# Tuning a minibinder against a BLUF domain protein

The target is a BLUF domain-containing protein from Xenophilus.

Target sequence: MSIKTVLYVSRAQRHRAPRHLQALIPLARAANERERITAVLMFDGRNYTHLLEGPAKAVDATMARIAMDPRHTRMRVLFEQARTTRSYVGFPLSYLHDDTRQALTTELVDGHRALSGEQVKALFPAWCSEEPAAAPY

Starting minibinder sequence: GIFDTDGMTLKEMKKFLKEEKKKAEALKKAGEHDPKIVDELLTIINVMIDFLEDVEPDDDEDEVDADFNFYVMLYEDILALL

Structure prediction before any mutation:
Amino acid sequence: MSIKTVLYVSRAQRHRAPRHLQALIPLARAANERERITAVLMFDGRNYTHLLEGPAKAVDATMARIAMDPRHTRMRVLFEQARTTRSYVGFPLSYLHDDTRQALTTELVDGHRALSGEQVKALFPAWCSEEPAAAPY
Amino acid sequence: GIFDTDGMTLKEMKKFLKEEKKKAEALKKAGEHDPKIVDELLTIINVMIDFLEDVEPDDDEDEVDADFNFYVMLYEDILALL
């Protein structure tokens, strides 16, 4: 079974996304639990940053739904890798708000292409595991 | 339009969702379905009601429709789990 890891950034649609997003987090968490996806979603006041990992088919289906979500635009997949084990361990969904990351994520949305795995770990160290682990799924 | 549900007005859709909320609350009390799924259903219904209550006359109609249609899709997905 292939485990796929995806990191993307996107531009949030103003005024609607933050308020209703928090209310939808339990639904996204439950869906991820059913699909064996672990993920971190960050909002920084302007952009979303999302790291998700799980069975490749489940991740692909989830990414297709995310791409159709009108609450954001300018989606950029920064990193995508398939492995045999998980490397980015977490809960079905951790959601956080961190305005200090906005300058970085704006640069990523507006500018440049893919990141290496090392760049991902350097930029988001709290989201990355040093060792493969038995996920709760 | 603002409404993807067979020509329902904003007022009619709010009323429909409030009725759906009452039905979901009754399902929760009855305990015949997975309570986590019923809680998910209540969550999306509440989000949809709150969204419609926040719509303003000068909001971008296409953006409102897109957001609401996405919530309808989530609602239908959860309903299918029952």

All structures and binding effects described here come from computation, not from experiment.

## Helices 2 and 3 of the binder

The first design mutates the starting binder, our initial baseline, with Glu40→Gln and Leu81→Met. Glu40, on helix 2, lies against the target's Leu27 and Ala30 and forms a salt bridge with its Arg34, which Leu81 on helix 3 only grazes. Computed binding goes down. Met81 now rests on that arginine, while Gln40 keeps the packing but trades the salt bridge for a hydrogen bond. The lost charge is a plausible cause, though the two mutations cannot be separated.

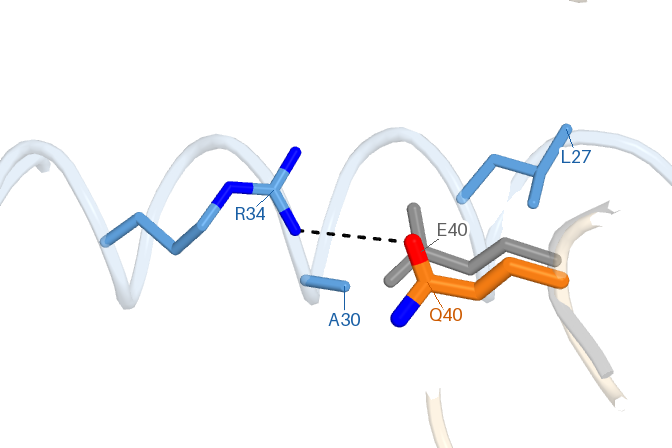
Glu40→Gln beside the target's Leu27, Ala30 and Arg34, with the old side chain gray, the new one orange and target residues blue. These views use one predicted model apiece and draw its polar contacts as dashes; the text goes by what most predictions agree on, which may be fewer bonds.

Next come Phe51→Asn and Phe70→Lys. The binder's Phe51 covers the target's Arg16 and His20, and Phe70 covers its Asp69, Pro70 and Arg71. Predicted affinity falls steeply, and the binder can no longer be placed reliably. Swapping two aromatic rings for polar groups probably removes too much buried surface.

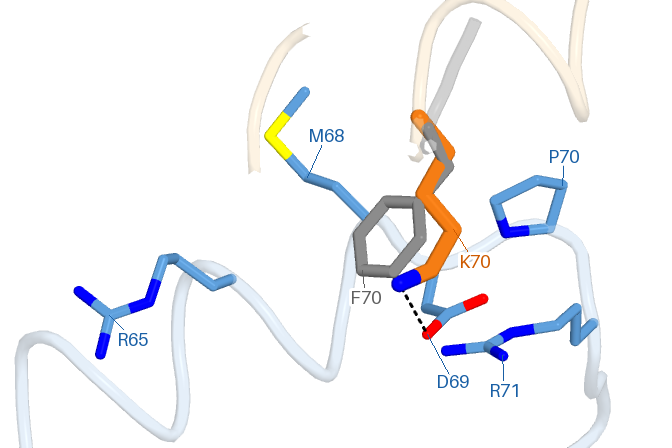
Phe70→Lys with the target's Arg65 and Met68 through Arg71.

Asp67→Trp enlarges a helix 3 residue that just brushes the target's Pro70 and Arg71. The design ranks level with the baseline. The tryptophan contacts both, plus the target's His15, Pro18 and Leu21, but other contacts come and go, with losses at binder positions 40, 47 and 66. These changes may cancel out.

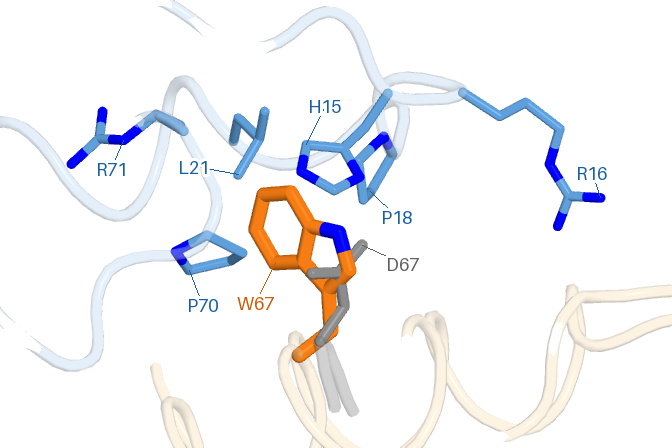
Asp67→Trp among the target's His15, Pro18, Leu21, Pro70 and Arg71.

Glu40→Ile with Phe51→Glu replaces the partner of the target's Arg34 and the ring against its Arg16 and His20. This design ranks far lower, and its placement is uncertain. Isoleucine cannot form a salt bridge and glutamate lacks a broad nonpolar face, so either could be responsible.

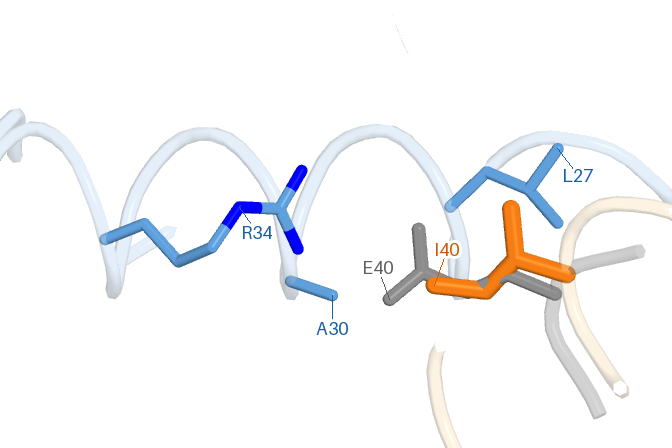
Glu40→Ile near the target's Leu27, Ala30 and Arg34.

Glu40→Leu and Leu81→Gly alter both the salt bridge to the target's Arg34 and the light touch beside it. Computed binding drops sharply, leaving no trustworthy model of the complex. Besides the missing charge, the flexible glycine may loosen the end of helix 3.

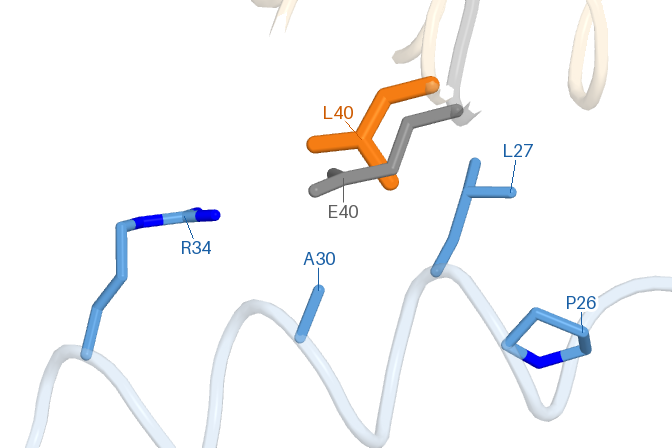
Glu40→Leu with the target's Pro26, Leu27, Ala30 and Arg34.

Glu40→Lys reverses the charge facing the target's Arg34, and comes with Val64→Gly at a helix 3 position that skims the target's Arg16. Predicted affinity falls a long way, and no dependable binding arrangement emerges. Repulsion between lysine and arginine is one candidate, and a weakened helix is another.

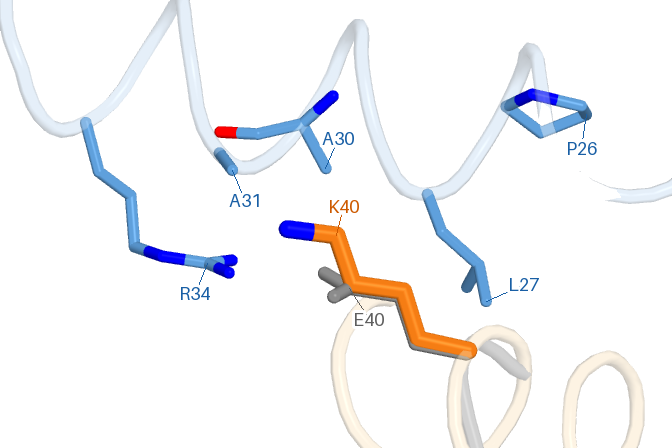
Glu40→Lys, laid onto the earlier design's pose, with the target's Leu27, Ala30 and Arg34.

The same Glu40→Lys opposite the target's Arg34 is now paired with Glu63→Tyr, on helix 3, where the glutamate has no lasting hold on the target. Again the design ranks much lower and cannot be positioned with confidence. Suspicion falls on the shared lysine, though it has not been tested alone.

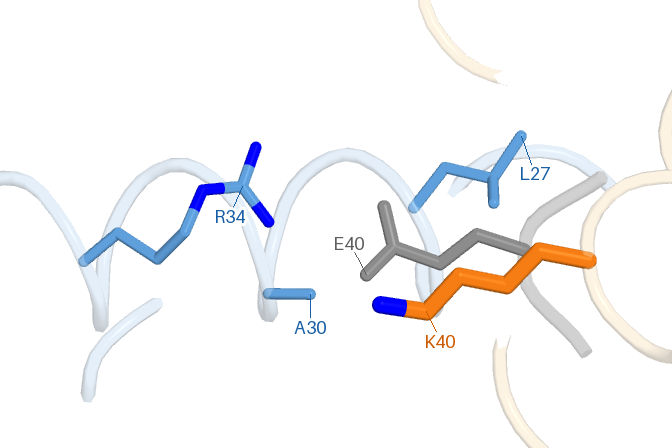
Glu40→Lys facing the target's Leu27, Ala30 and Arg34.

Phe70→Leu shrinks the side chain over the target's Asp69, Pro70 and Arg71, while Leu81→Phe enlarges the one grazing its Arg34. Computed binding goes down. Leu70 no longer reaches the target's Arg71, and Phe81 gains no closer contact for its bulk. Either might explain the decline.

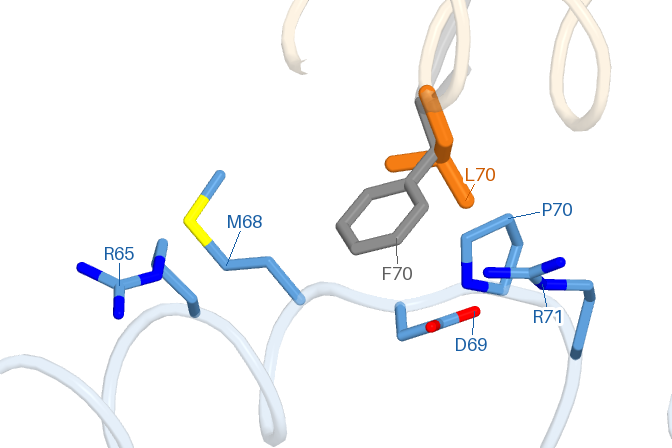
Phe70→Leu against the target's Asp69, Pro70 and Arg71, with Arg65 and Met68 nearby.

## The binder's loop and helices around the target's arginines

Asp59→Thr changes a loop residue that forms a salt bridge with the target's Arg16. Predicted affinity holds steady, and the starting design remains the baseline. Thr59 makes no regular contact, while the binder's Leu81 settles against the target's Arg34. A salt bridge from a mobile loop may be worth little, since water competes for both charges.

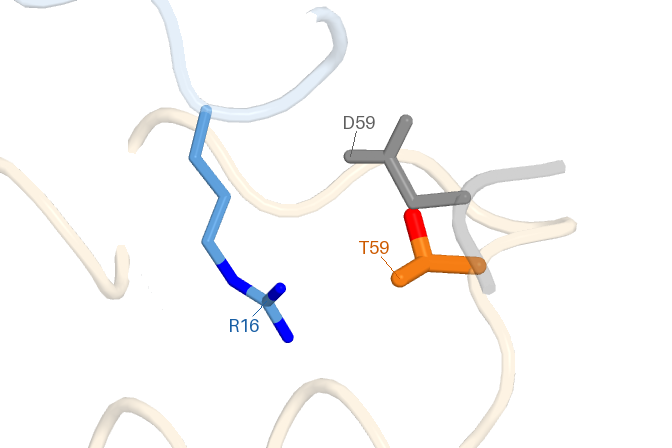
Asp59→Thr near the target's Arg16.

Asp67→Glu adds one methylene to the side chain that brushes the target's Pro70 and Arg71. The design ranks higher and becomes the baseline. Glu67 lies against the target's Arg71, although no salt bridge is seen, and Glu40 loses touch with the target's Ala30. Tryptophan also reached this arginine without a net gain, so the benefit may come from combining reach with a slim, negative side chain. Glutamate also suits helices better than aspartate does.

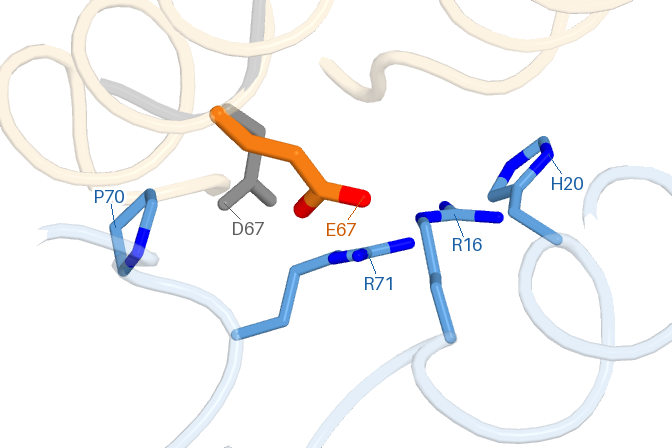
Asp67→Glu with the target's Arg16, His20, Pro70 and Arg71.

On this baseline come Ile44→Met and Asn69→Lys. Ile44, on helix 2, touches the target's Leu27, whereas Asn69 on helix 3 has no persistent partner there. Predicted affinity rises, and both mutations are carried forward. Met44 spans the target's Leu24 and Leu27, and Lys69 stays clear of the target. Elsewhere, Asp54 gains contact with the target's His20, while Phe70 and Ile78 leave its Arg71 and Leu27 respectively. A flexible methionine plausibly fits the two leucines better, but lysine could also help by stabilizing its helix.

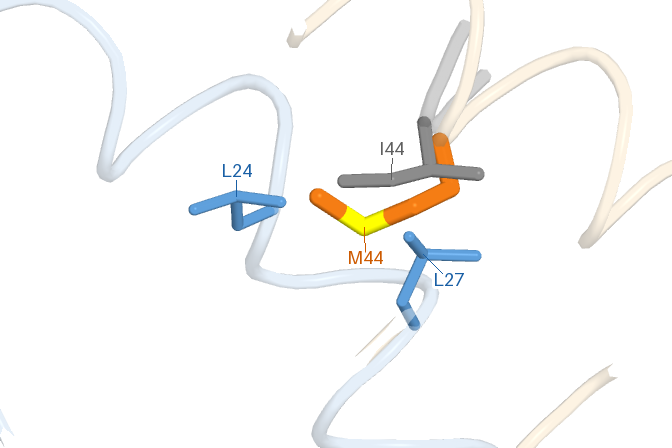
Ile44→Met beside the target's Leu24 and Leu27.

Asp59→Asn neutralizes the loop's partner for the target's Arg16, and Met73→Ile changes a helix 3 residue resting on its Met68. Computed binding is essentially unchanged, so the baseline stays. The salt bridge disappears and Ile73 only skims the methionine, suggesting that neither contact is essential.

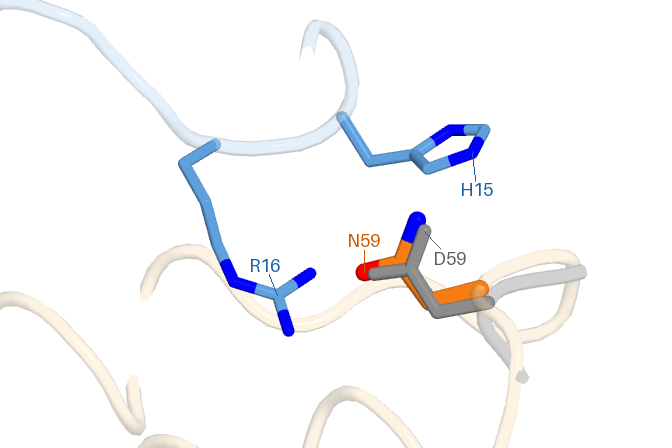
Asp59→Asn near the target's His15 and Arg16.

Glu40→Leu is combined with Phe70→Trp. In this baseline, Glu40 touches the target's Leu27 and pairs with its Arg34, while Phe70 lies on its Arg65, Asp69 and Pro70. The design ranks far lower. Both new residues contact more of the target, Leu40 adding Ala30 and Trp70 adding Met68, but the salt bridge is gone and Asp54 loses the target's His20. Extra packing apparently cannot replace the charge pair, although the tryptophan may carry its own cost.

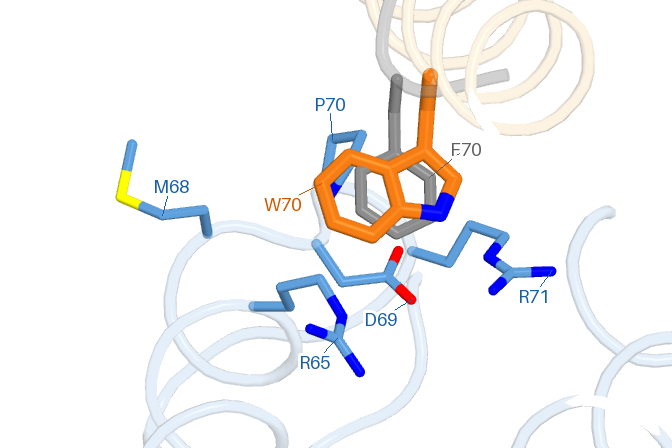
Phe70→Trp over the target's Arg65 and Met68 through Arg71.

## Helix 1 and the contact face

Leu27→Met changes the binder's own Leu27, on helix 1 and out of regular contact with the target. With it, Glu67→Thr shortens the residue against the target's Arg71. Predicted affinity hardly moves, and neither is kept. Met27 stays off the interface, and Thr67 merely grazes the target's Pro70. The contacts do not explain why giving up Glu67 costs so little, which cautions against treating its arginine contact as essential.

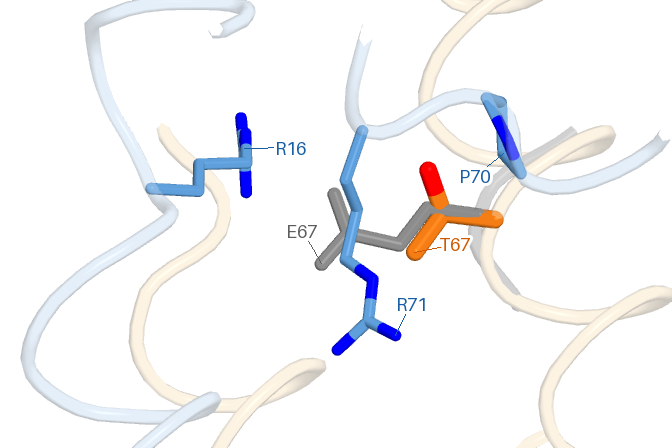
Glu67→Thr with the target's Arg16, Pro70 and Arg71.

Glu20→Gln removes a charge from another helix 1 residue that does not engage the target. The ranking is about the same. Gln20 makes no contact either, so there is probably little for the target to sense.

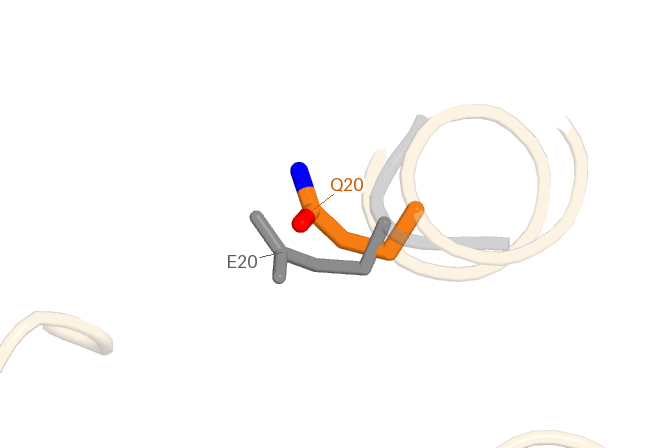
Glu20→Gln, with no target residue close enough to draw.

Phe70→Leu now appears alone, replacing the ring on the target's Arg65, Asp69 and Pro70. Computed binding stays where it was, as does the baseline. Leu70 touches the target's Pro70 and Arg71, with small contact shifts elsewhere. A smaller hydrophobic residue seems sufficient here. The earlier decline may therefore have come from Leu81→Phe, though the baseline has since changed.

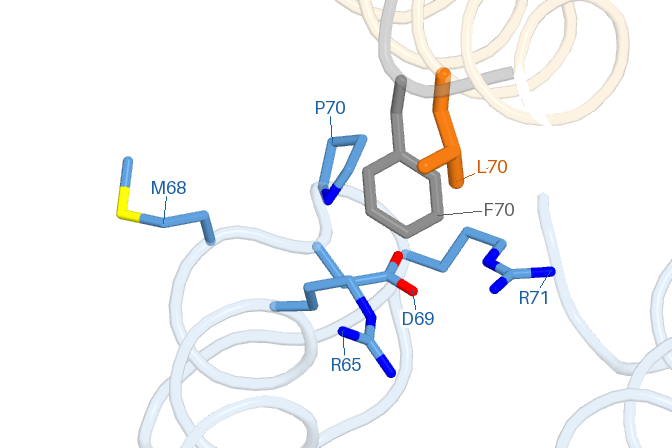
Phe70→Leu with the target's Arg65, Met68, Asp69, Pro70 and Arg71.

Glu40→Lys is also tested by itself, at the position touching the target's Leu27 and paired with its Arg34. Predicted affinity plunges. Lys40 still touches the leucine but puts a positive charge next to the arginine, and the binder's Ala66 and Leu81 lose their contacts. This mutation alone is enough for a large loss, most likely because attraction becomes repulsion.

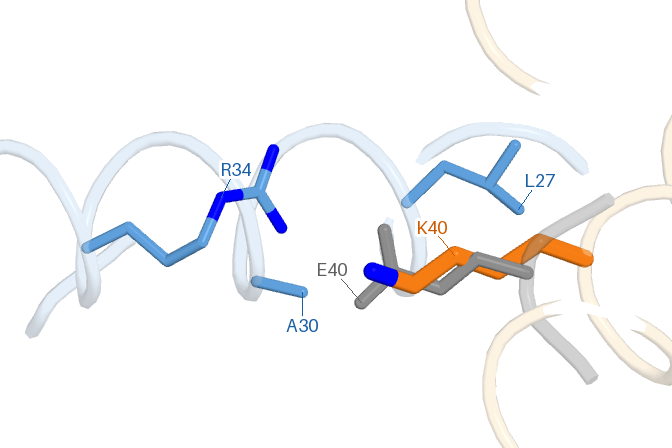
Glu40→Lys next to the target's Leu27, Ala30 and Arg34.

Val47→Ile and Leu52→Val both lie on helix 2. Val47 sits against the target's Ala23 and Leu24, while Leu52 has no stable contact with the target. Computed binding goes up, making this the new baseline. Ile47 keeps the same partners, and Val52 stays off the interface. Isoleucine's extra carbon may fill the nonpolar contact more snugly, but an indirect effect of Val52 cannot be excluded.

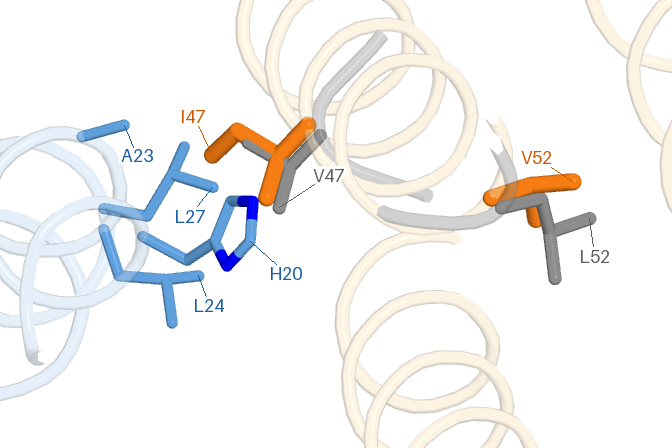
Val47→Ile and Leu52→Val, with the target's His20, Ala23, Leu24 and Leu27.

Asp59→Glu lengthens the loop residue, which by now only brushes the target's Arg16. The design ranks alongside the baseline and is not adopted. Glu59 restores the salt bridge, yet forming it seems to matter as little as breaking it did.

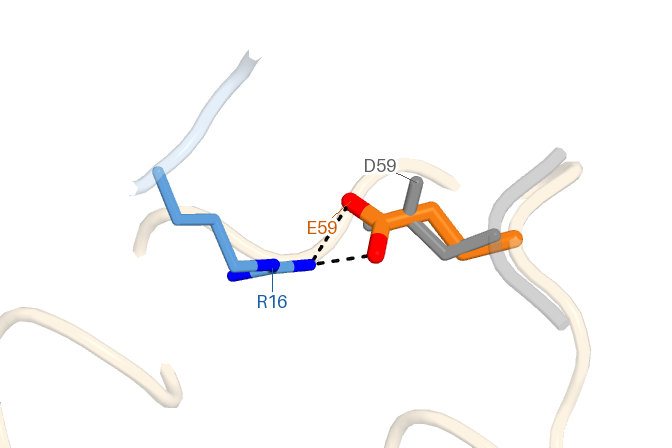
Asp59→Glu beside the target's Arg16.

## The whole interface

The best design carries Ile44→Met, Val47→Ile, Leu52→Val, Asp67→Glu and Asn69→Lys. It ranks far higher than the start, and its interface is predicted with confidence.

Final sequence: GIFDTDGMTLKEMKKFLKEEKKKAEALKKAGEHDPKIVDELLTMINIMIDFVEDVEPDDDEDEVDAEFKFYVMLYEDILALL

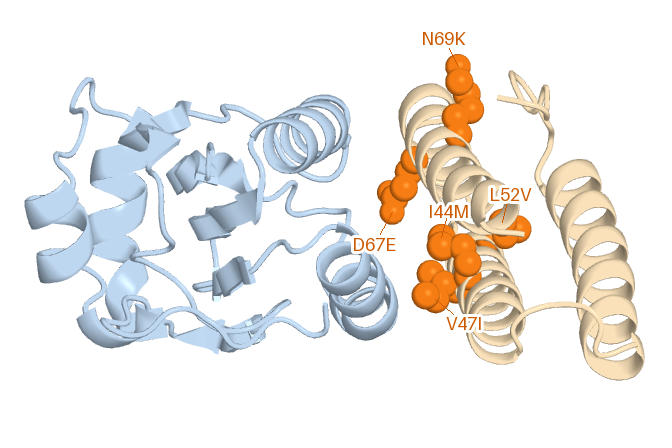
The final complex, with the target pale blue, the binder pale orange and the side chains that differ from the start as orange spheres.

Above all, the predictions favor keeping the binder's Glu40 opposite the target's Arg34. Every design that replaces it ranks lower, least severely the one with glutamine, which can still form a hydrogen bond. Beside it, the target's Ala23, Leu24 and Leu27 call for nonpolar side chains, supplied by Met44 and Ile47 with support from Thr43 and Ile78. Further along helix 2, Phe51 meets the target's His20, and Asp54 engages both its Arg19 and His20.

On helix 3, the models favor a hydrophobic residue at position 70, phenylalanine or leucine, over the target's Pro70. Glutamate is preferred to aspartate at position 67, near the target's Arg71, though threonine appears tolerated. Loop position 59 accepts acidic and neutral polar residues alike.

The predictions argue against a positive charge at position 40 and, less directly, against a purely hydrophobic residue there or polar replacements for Phe51 and Phe70. Added bulk brings no computed gain merely by touching more of this target.